An aspartate sits in a short loop between two helices of the target, the transcriptional activator RaiR from Maritalea. The starting binder, a 126-residue nanobody, gathers side chains from CDR2 and CDR3 around it, while CDR3 also runs along a nearby target strand. All structures and binding outcomes here are predictions from a modelled interface, not measurements.

Target sequence: MSAVVALKKLSHLQNTPLEKFHSIDEAETCLNYWADCFEVRHMAYLATDLAEKNPKTACLVTTYPKKWVKRYLECDYVSIDPVIKLAREHTRPFYWSECASDDADIKEFFDDAKAHGLGEQGLTIPIHGAKADKAMFSVASDLGVDEWQGFCAQHMGNLILFSLQYHMATIDVRGALLNRPKLKYREVEILYWIAEGKTAWETSRILDISEKTVEHGLKQIRSKFNATNTTHAVSLAFRFGILH

Starting nanobody: QVQLVESGGGLVQPGGSLRLSCAASGSNFDLYSMGWYRQAPGKQRELVAHISVAGRTRYADSVKGRFTISRDNAKNTVYLQMNSLKPEDTAVYYCNEYEIYIDGGMFIRREGRESWGQGTQVTVSS

Modelled complex:
């Protein structure tokens, strides 16, 4: 039933490509909708420089449980994630089982992912765009090995088509996210209170730091935004989505 | 800005042991991953050991099995226990923090300290 519905909906998509997303929320809604249509447990989209050995920034849209995302960050899994490593090296889709290794860190990574709700199987489609824009699209499932391979064989063309259209639909959102100035945690805290109308002194009291430290932070923020003054930096922070 | 102070270095014979400490100022220590780095004269600074927010550890191949990184969040301190020291371990040792977080769909990983401190000298000689 759902596979027939997904094929019908994807056929419509082939004739009318996805429109560009205007926000990360739209991208998330679309991803959740299509994960349900394909009857897969999860979908994830990661846009980053895959050639970078230790990527420092990325645009992530995922249906993964929040507890997994939190665990991933707390364990610094980006430094050893074998799916990212293999996506760097391949232009073809690959099963997560192809990442299997005797390395204890890799075994722990997959066991931890499973324990936090990712599912039993996965497939990743590397995306290498024409302007060196890079991404990967992942699909996770609870199917057994043979059933998963059968599912992927049946739906591979549709999954690749969707992944490519999704990648193009994120172009404005990921451009805004990847090009925005990257502030340290403390700098975001300082800017938040300044944007709430607090003075540097008031902000220093709220954060329990010296006023000199707040002023230094504001100088760094202005430099990172190439802003002429603090008001300009606040305006840019809203435009880049650093503040809401 | 966060202040990190390395200590515990010294002169030791091959096969000996040292314990390095890195004291951090500030109330946010438990939000950071921490790393120990070293730089020998004329060489690039390299990561030696890393401990994540969740306590996961990683080591350079050259020190695996000999060095142990640990953290004490109550004392805002990270440690490097160095055993079976070799002359090749001679270097200035530094600590640094880095942040990993998601902000509005942005995954961010960066080093927290722009300027490296003085470090602590470890010299292993016969």
């Amino acid at each position: 039933m759902s596979a027939v519905v997904a094929l019908k909906k994807l056929s419509h998509l082939q004739n009318t490509p996805l429109e560009k997303f205007h926000s990360i929320d739209e991208a998330e809604t679309c991803l959740n909708y299509w994960a349900d249509c394909f009857e897969v447990r999860h979908m994830a989209y990661l846009a980053t420089d895959l050639a970078e050995k230790n990527p420092k920034t990325a645009c992530l849209v995922t249906t993964y449980p929040k507890k997994w995302v939190k665990r991933y960050l707390e364990c610094d899994y980006v430094s050893i994630d074998p799916v990212i490593k293999l996506a760097r090296e391949h232009t073809r889709p690959f099963y997560w089982s192809e990442c299997a290794s005797d390395d204890a860190d890799i075994k722990e990574f997959f066991d931890d992912a499973k324990a936090h709700g990712l599912g039993e199987q996965g497939l990743t489609i590397p995306i290498h765009g024409a302007k060196a824009d890079k991404a990967m699209f992942s699909v996770a499932s609870d199917l057994g090995v043979d059933e998963w391979q059968g599912f992927c064989a049946q739906h591979m063309g549709n999954l690749i088509l969707f992944s490519l259209q999704y990648h193009m639909a994120t172009i404005d959102v990921r451009g805004a996210l990847l090009n925005r100035p990257k502030l340290k945690y403390r700098e975001v805290e300082i800017l938040y209170w300044i944007a709430e109308g607090k003075t540097a002194w008031e902000t220093s009291r709220i954060l329990d730091i010296s006023e000199k430290t707040v002023e230094h932070g504001l100088k760094q923020i202005r430099s990172k935004f190439n802003a002429t003054n603090t008001t300009h930096a606040v305006s840019l922070a809203f435009r880049f989505g650093i503040l809401h | 800005q966060v202040q990190l102070v390395e200590s515990g270095g010294g002169l030791v014979q091959p096969g000996g042991s040292l314990r390095l400490s890195c004291a951090a100022s500030g109330s946010n220590f438990d939000l950071y991953s921490m790393g120990w780095y070293r730089q020998a004269p004329g060489k690039q600074r390299e990561l030696v050991a890393h401990i994540s927010v969740a306590g996961r550890t990683r080591y350079a191949d050259s020190v695996k099995g000999r060095f142990t990184i640990s953290r004490d969040n109550a004392k805002n301190t990270v440690y490097l226990q160095m055993n079976s020291l070799k002359p090749e371990d001679t270097a200035v040792y530094y600590c640094n923090e880095y942040e990993i977080y998601i902000d509005g769909g942005m995954f961010i990983r960066r080093e927290g300290r722009e300027s490296w401190g003085q470090g602590t000298q470890v010299t292993v000689s016969s």

Numbering is sequential along each chain, with no antibody scheme. Every mutation is in the binder, and each mutant is compared with the parent sequence, the best design so far.

## Mutant 1: M106L

In CDR3, M106 rests against target T57 and L177. What does M106L do?

Result: The mutant is predicted to bind better and becomes the parent sequence. L106 keeps target L177 but leaves T57, and binder E99 gains contact with target K184. Leucine may offer a similar hydrophobic contact with less flexibility to give up on binding.

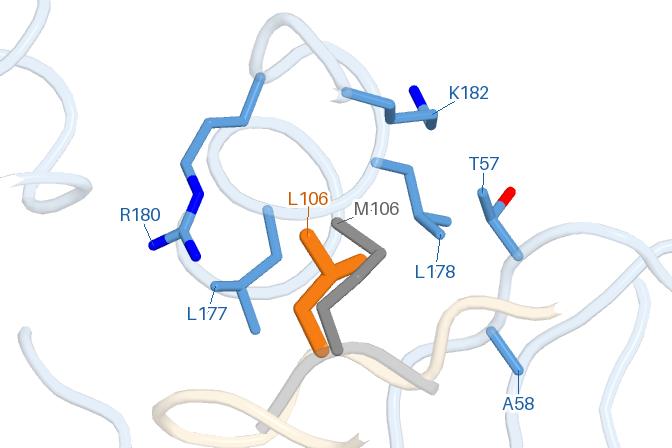
M106L near target T57 and L177, with the old side chain gray, the new one orange and target residues blue. The close-ups each come from a single predicted structure, whose polar contacts are dashed; the text follows the consensus of the predictions, so the two can differ.

## Mutant 2: I100W and I102Y

Both CDR3 isoleucines touch target L73, and I100 also meets target D76. How do I100W and I102Y fare together?

Result: The modelled interface deteriorates sharply, so the parent sequence stays. W100 lies against target P55, K56, T57 and V78, away from D76, while Y102 touches target L60, V69 and L73. Binder E99 loses target K184 and Y185. Two new rings near binder F107 may crowd the loop, though neither mutation can be blamed alone.

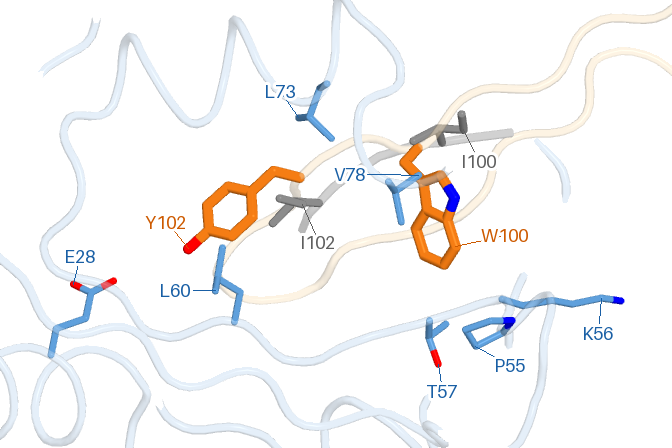
I100W and I102Y among target K56, L60, L73 and V78.

## Mutant 3: D103I and F107L

In CDR3, D103 forms a salt bridge with target R180. F107 pairs backbones with target A58 and packs against target A58, L73 and V78. What follows from D103I with F107L?

Result: Predicted affinity is much lower, and the pair is dropped. The model cannot place the binder reliably, leaving no contacts to show which mutation is responsible.

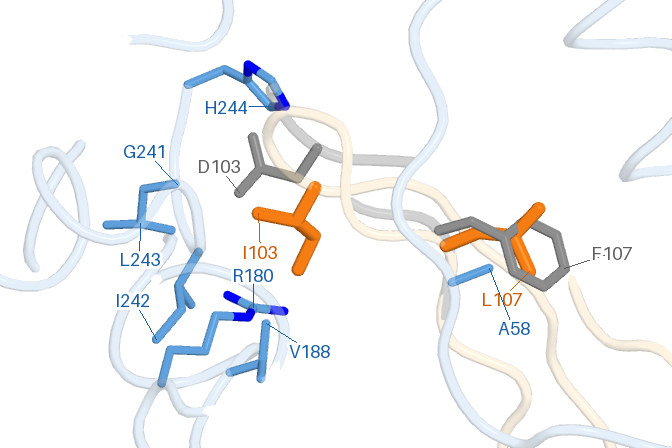
F107L and D103I with target A58, R180 and H244.

## Mutant 4: I100W and F107L

I100 touches target L73 and D76, and F107 touches target A58, L73 and V78. What if I100W accompanies F107L?

Result: The modelled interface improves, and both mutations are carried forward. W100 covers target K56, L73 and V78 and hydrogen-bonds to target D76, as binder Y98 now does too. L107 keeps the backbone bond to target A58 but gives up L73 and V78. The smaller leucine probably makes room for the indole, so the credit belongs to the pair.

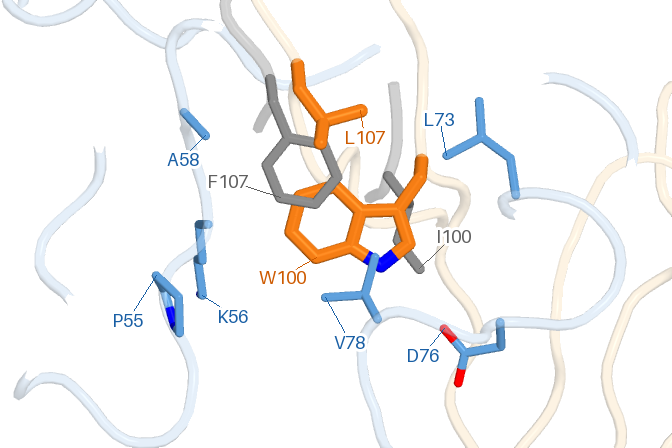
F107L and I100W beside target K56, A58, L73, D76 and V78.

## Mutant 5: S33T

S33 in CDR1 only grazes target D76. Does S33T change anything?

Result: Predicted affinity is essentially unchanged, and S33 stays. Threonine makes equally little contact. Binder R58 loses its salt bridge to target D76 but picks up target I80, so changes elsewhere may cancel.

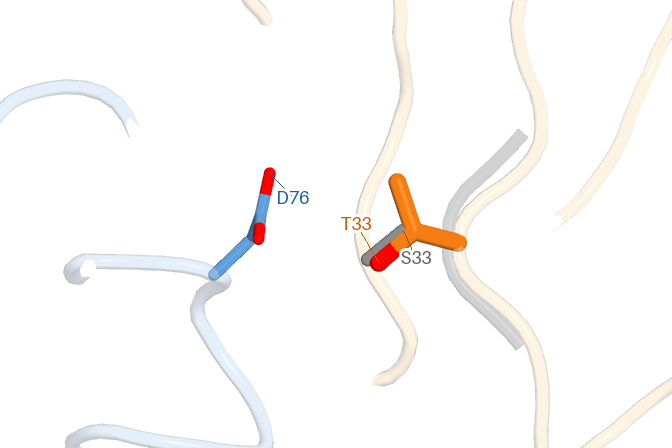
S33T next to target D76.

## Mutant 6: D103E and L107P

D103 pairs with target R180, and L107 holds target A58 through backbone and side chain. How does the binder respond to D103E with L107P?

Result: It is predicted to bind far worse, with no dependable pose, and the parent sequence stands. Proline lacks a backbone NH and could disrupt the strand pairing, but this mutant does not separate the mutations.

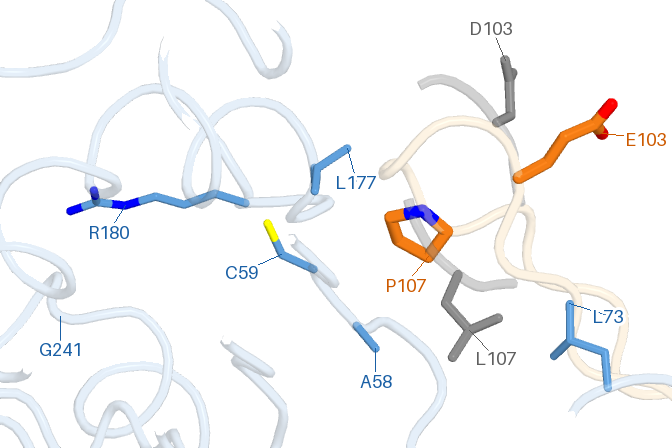
L107P and D103E near target A58, C59 and R180.

## Mutant 7: R110E

R110 in CDR3 has no consistent target contact in the parent sequence. What is the effect of R110E?

Result: The modelled interface deteriorates greatly, so arginine is retained. E110 just brushes target Y185, and binder L106 loses target R180. These contacts hardly explain the drop. Possibly the reversed charge is unfavorable near target E187 and E189.

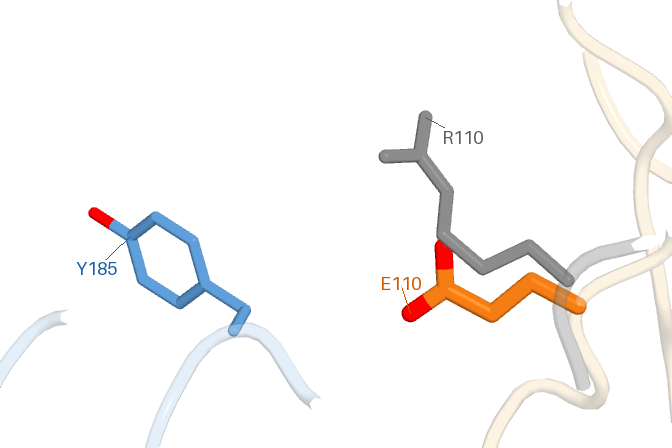
R110E beside target Y185.

## Mutant 8: D103E

D103 still bridges to target R180. What happens with D103E alone?

Result: The mutant is predicted to bind about as well, and the parent sequence is kept. E103 finds no lasting partner, so the salt bridge appears dispensable. This points to proline as the likely problem in mutant 6.

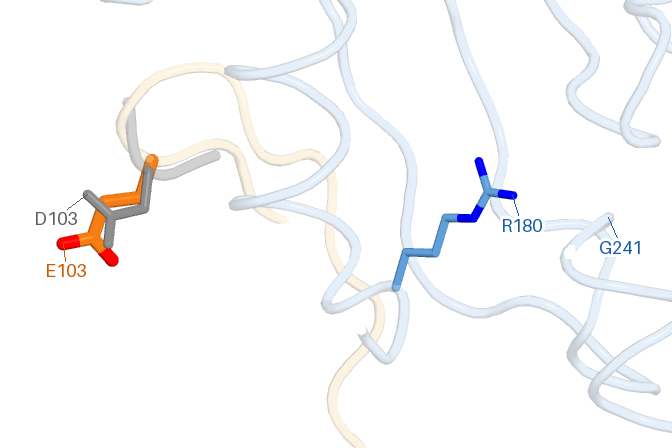
D103E near target R180 and G241.

## Mutant 9: R56V and L107D

Binder R56, in CDR2, lies on target C75 and Y77 and forms salt bridges with target D105 and E108. L107 sits against target A58. What do R56V and L107D do together?

Result: Predicted affinity is far lower, no reliable pose emerges, and neither mutation is kept. Valine cannot form those salt bridges, and aspartate would bring charge to a hydrophobic patch. Either could account for the loss.

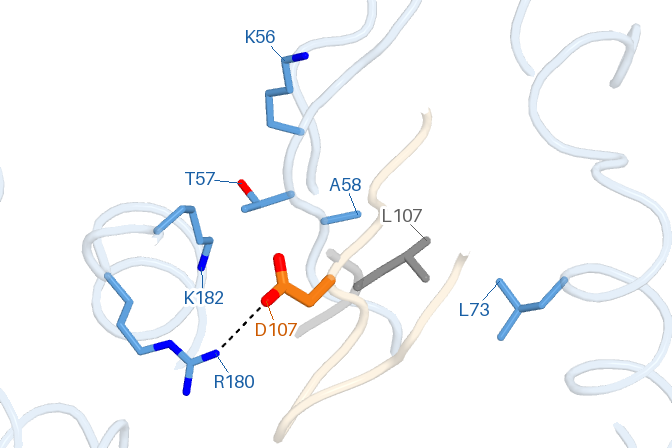
L107D with target K56, A58 and L73.

## Mutant 10: I108S

I108 in CDR3 makes only glancing contact with target K56. How does I108S compare?

Result: The modelled interface holds level, and I108 remains. Serine skims target K56 and T57, suggesting that the hydrophobic side chain contributes little here.

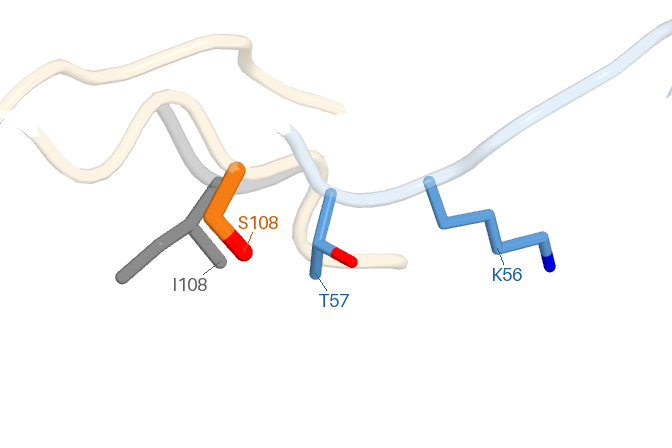
I108S beside target K56 and T57.

## Mutant 11: W100H

W100 packs against target K56, L73 and V78 and hydrogen-bonds to target D76. What comes of W100H?

Result: The mutant is predicted to bind much worse, so tryptophan stays. Histidine keeps target L73 and V78 but loses K56 and the bond to D76, and binder Y98 also lets go of D76. The smaller ring probably cannot both fill the space beside L107 and reach the aspartate.

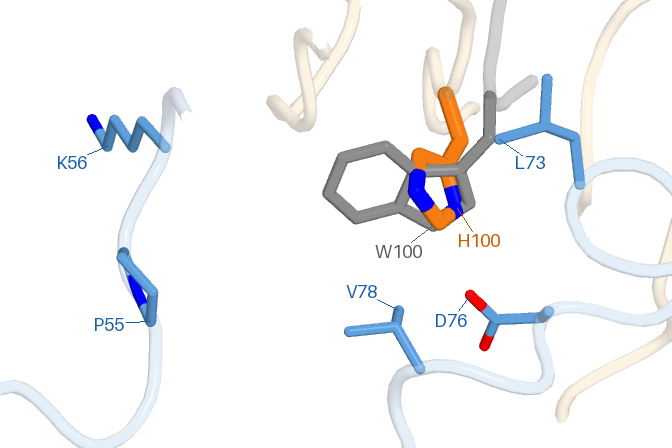
W100H among target K56, L73, D76 and V78.

## Mutant 12: I108Y

I108 lies at the fringe of target K56. Does I108Y make a difference?

Result: Predicted affinity hardly moves, and the parent sequence is unchanged. Tyrosine reaches target K182 to no evident benefit. With serine also tolerated, this position seems peripheral.

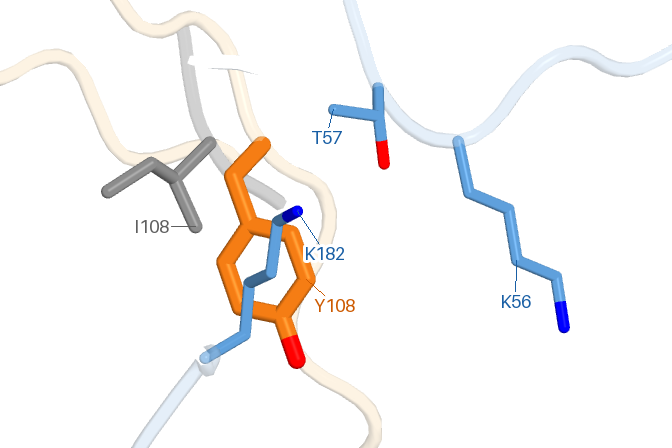
I108Y with target K56, T57 and K182.

## Mutant 13: G105D and L107M

In CDR3, G105 pairs backbones with target L60, as L107 does with target A58. How do G105D and L107M fare?

Result: The modelled interface deteriorates badly, and both are discarded. The pose shifts: binder D105 loses target L60, and binder I108 takes over the backbone bond to target A58. M107 touches target A58, C59 and L177, while binder R109 loses its backbone bond to target K56. The strand pairing seems to have slipped out of register.

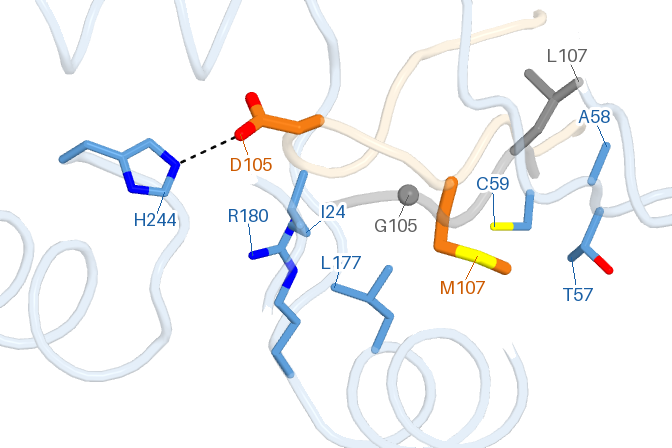
L107M and G105D near target I24, A58, C59 and L177, with the old binder laid onto the new pose.

## Mutant 14: G105D

G105 meets target L60 through its backbone. What does G105D do by itself?

Result: Predicted affinity is much lower, and glycine is kept. The L60 bond disappears, and the aspartate lands against target I24, near the like charge of target E28. Repulsion and the loss of glycine's backbone freedom are both plausible causes. G105D could thus explain mutant 13, leaving L107M unresolved.

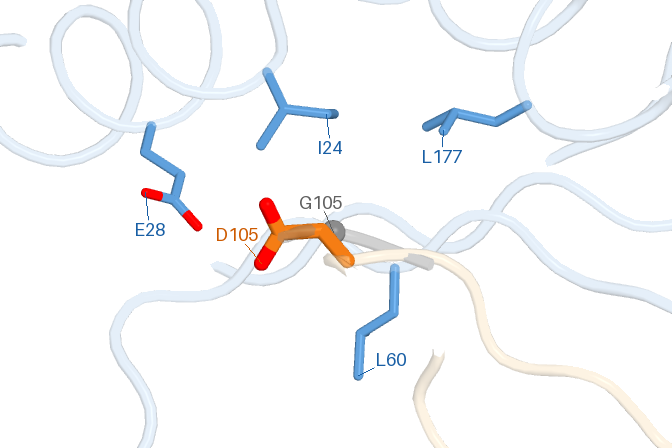
G105D near target I24, E28 and L60.

## Mutant 15: I102Y

I102 touches target L73. What does I102Y do in the present parent sequence?

Result: This mutant is predicted to bind better and becomes the parent sequence. Y102 packs against target L60 and V69 and hydrogen-bonds to the L60 backbone, apparently outweighing the lost salt bridge between binder D103 and target R180. The sequence differs from mutant 2 only in having leucine at 107, which supports the idea that F107 crowded the other rings.

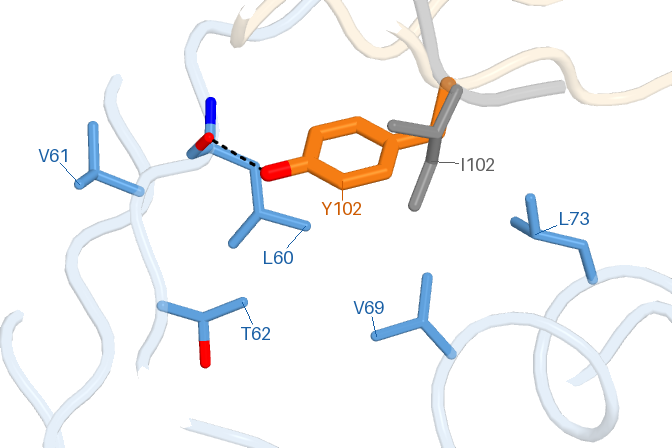
I102Y beside target L60, V69 and L73.

## Mutant 16: G26S

G26 in CDR1 lightly brushes target R186, L207 and D208. What is the effect of G26S?

Result: The modelled interface is no better or worse, and G26 stays. Serine makes no persistent contact, as might be expected at the edge of the site.

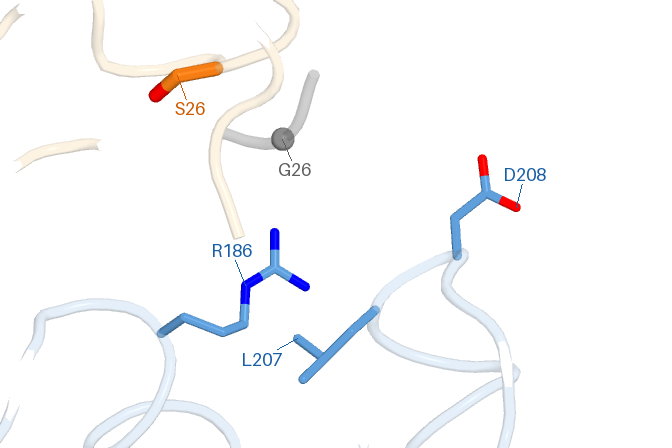
G26S near target R186, L207 and D208.

## What the target wants

The best design is mutant 15, carrying I100W, I102Y, M106L and F107L. It is predicted to bind far better than the starting nanobody, with a confidently modelled interface.

Final sequence: QVQLVESGGGLVQPGGSLRLSCAASGSNFDLYSMGWYRQAPGKQRELVAHISVAGRTRYADSVKGRFTISRDNAKNTVYLQMNSLKPEDTAVYYCNEYEWYYDGGLLIRREGRESWGQGTQVTVSS

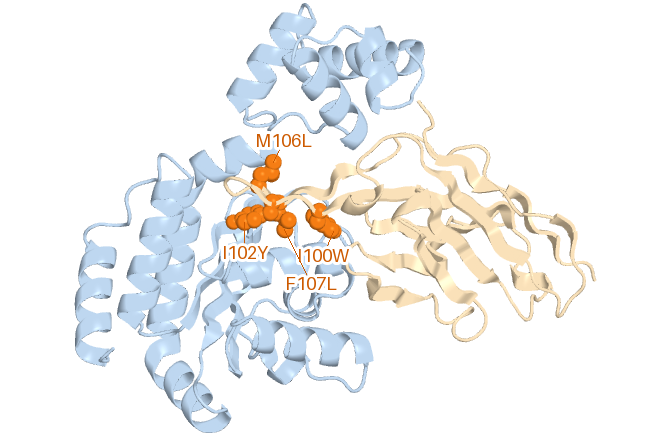
The whole final complex, target pale blue and binder pale orange, with side chains that differ from the start as orange spheres.

The predictions favor a CDR3 that pairs with the target strand, with binder G105, L107 and R109 bonding to the backbones of target L60, A58 and K56. Glycine suits 105, and leucine suits 106, against target L177. With leucine at 107, tryptophan at 100 covers target L73 and V78 while bonding to D76, and tyrosine at 102 reaches target L60 and V69.

Binder H50, R58 and Y98 also surround target D76, binder residues 52 to 54 hold target E74, and binder R56 bridges to target D105, though none was tested alone. Binder positions 26, 33 and 108 tolerate the substitutions tried, and 103 accepts either acid.

The predictions disfavor aspartate at binder 105, glutamate at 110, histidine at 100, and F107 together with W100 and Y102. Proline or aspartate at 107, valine at 56 and isoleucine at 103 are also suspect, although each was seen only alongside another mutation.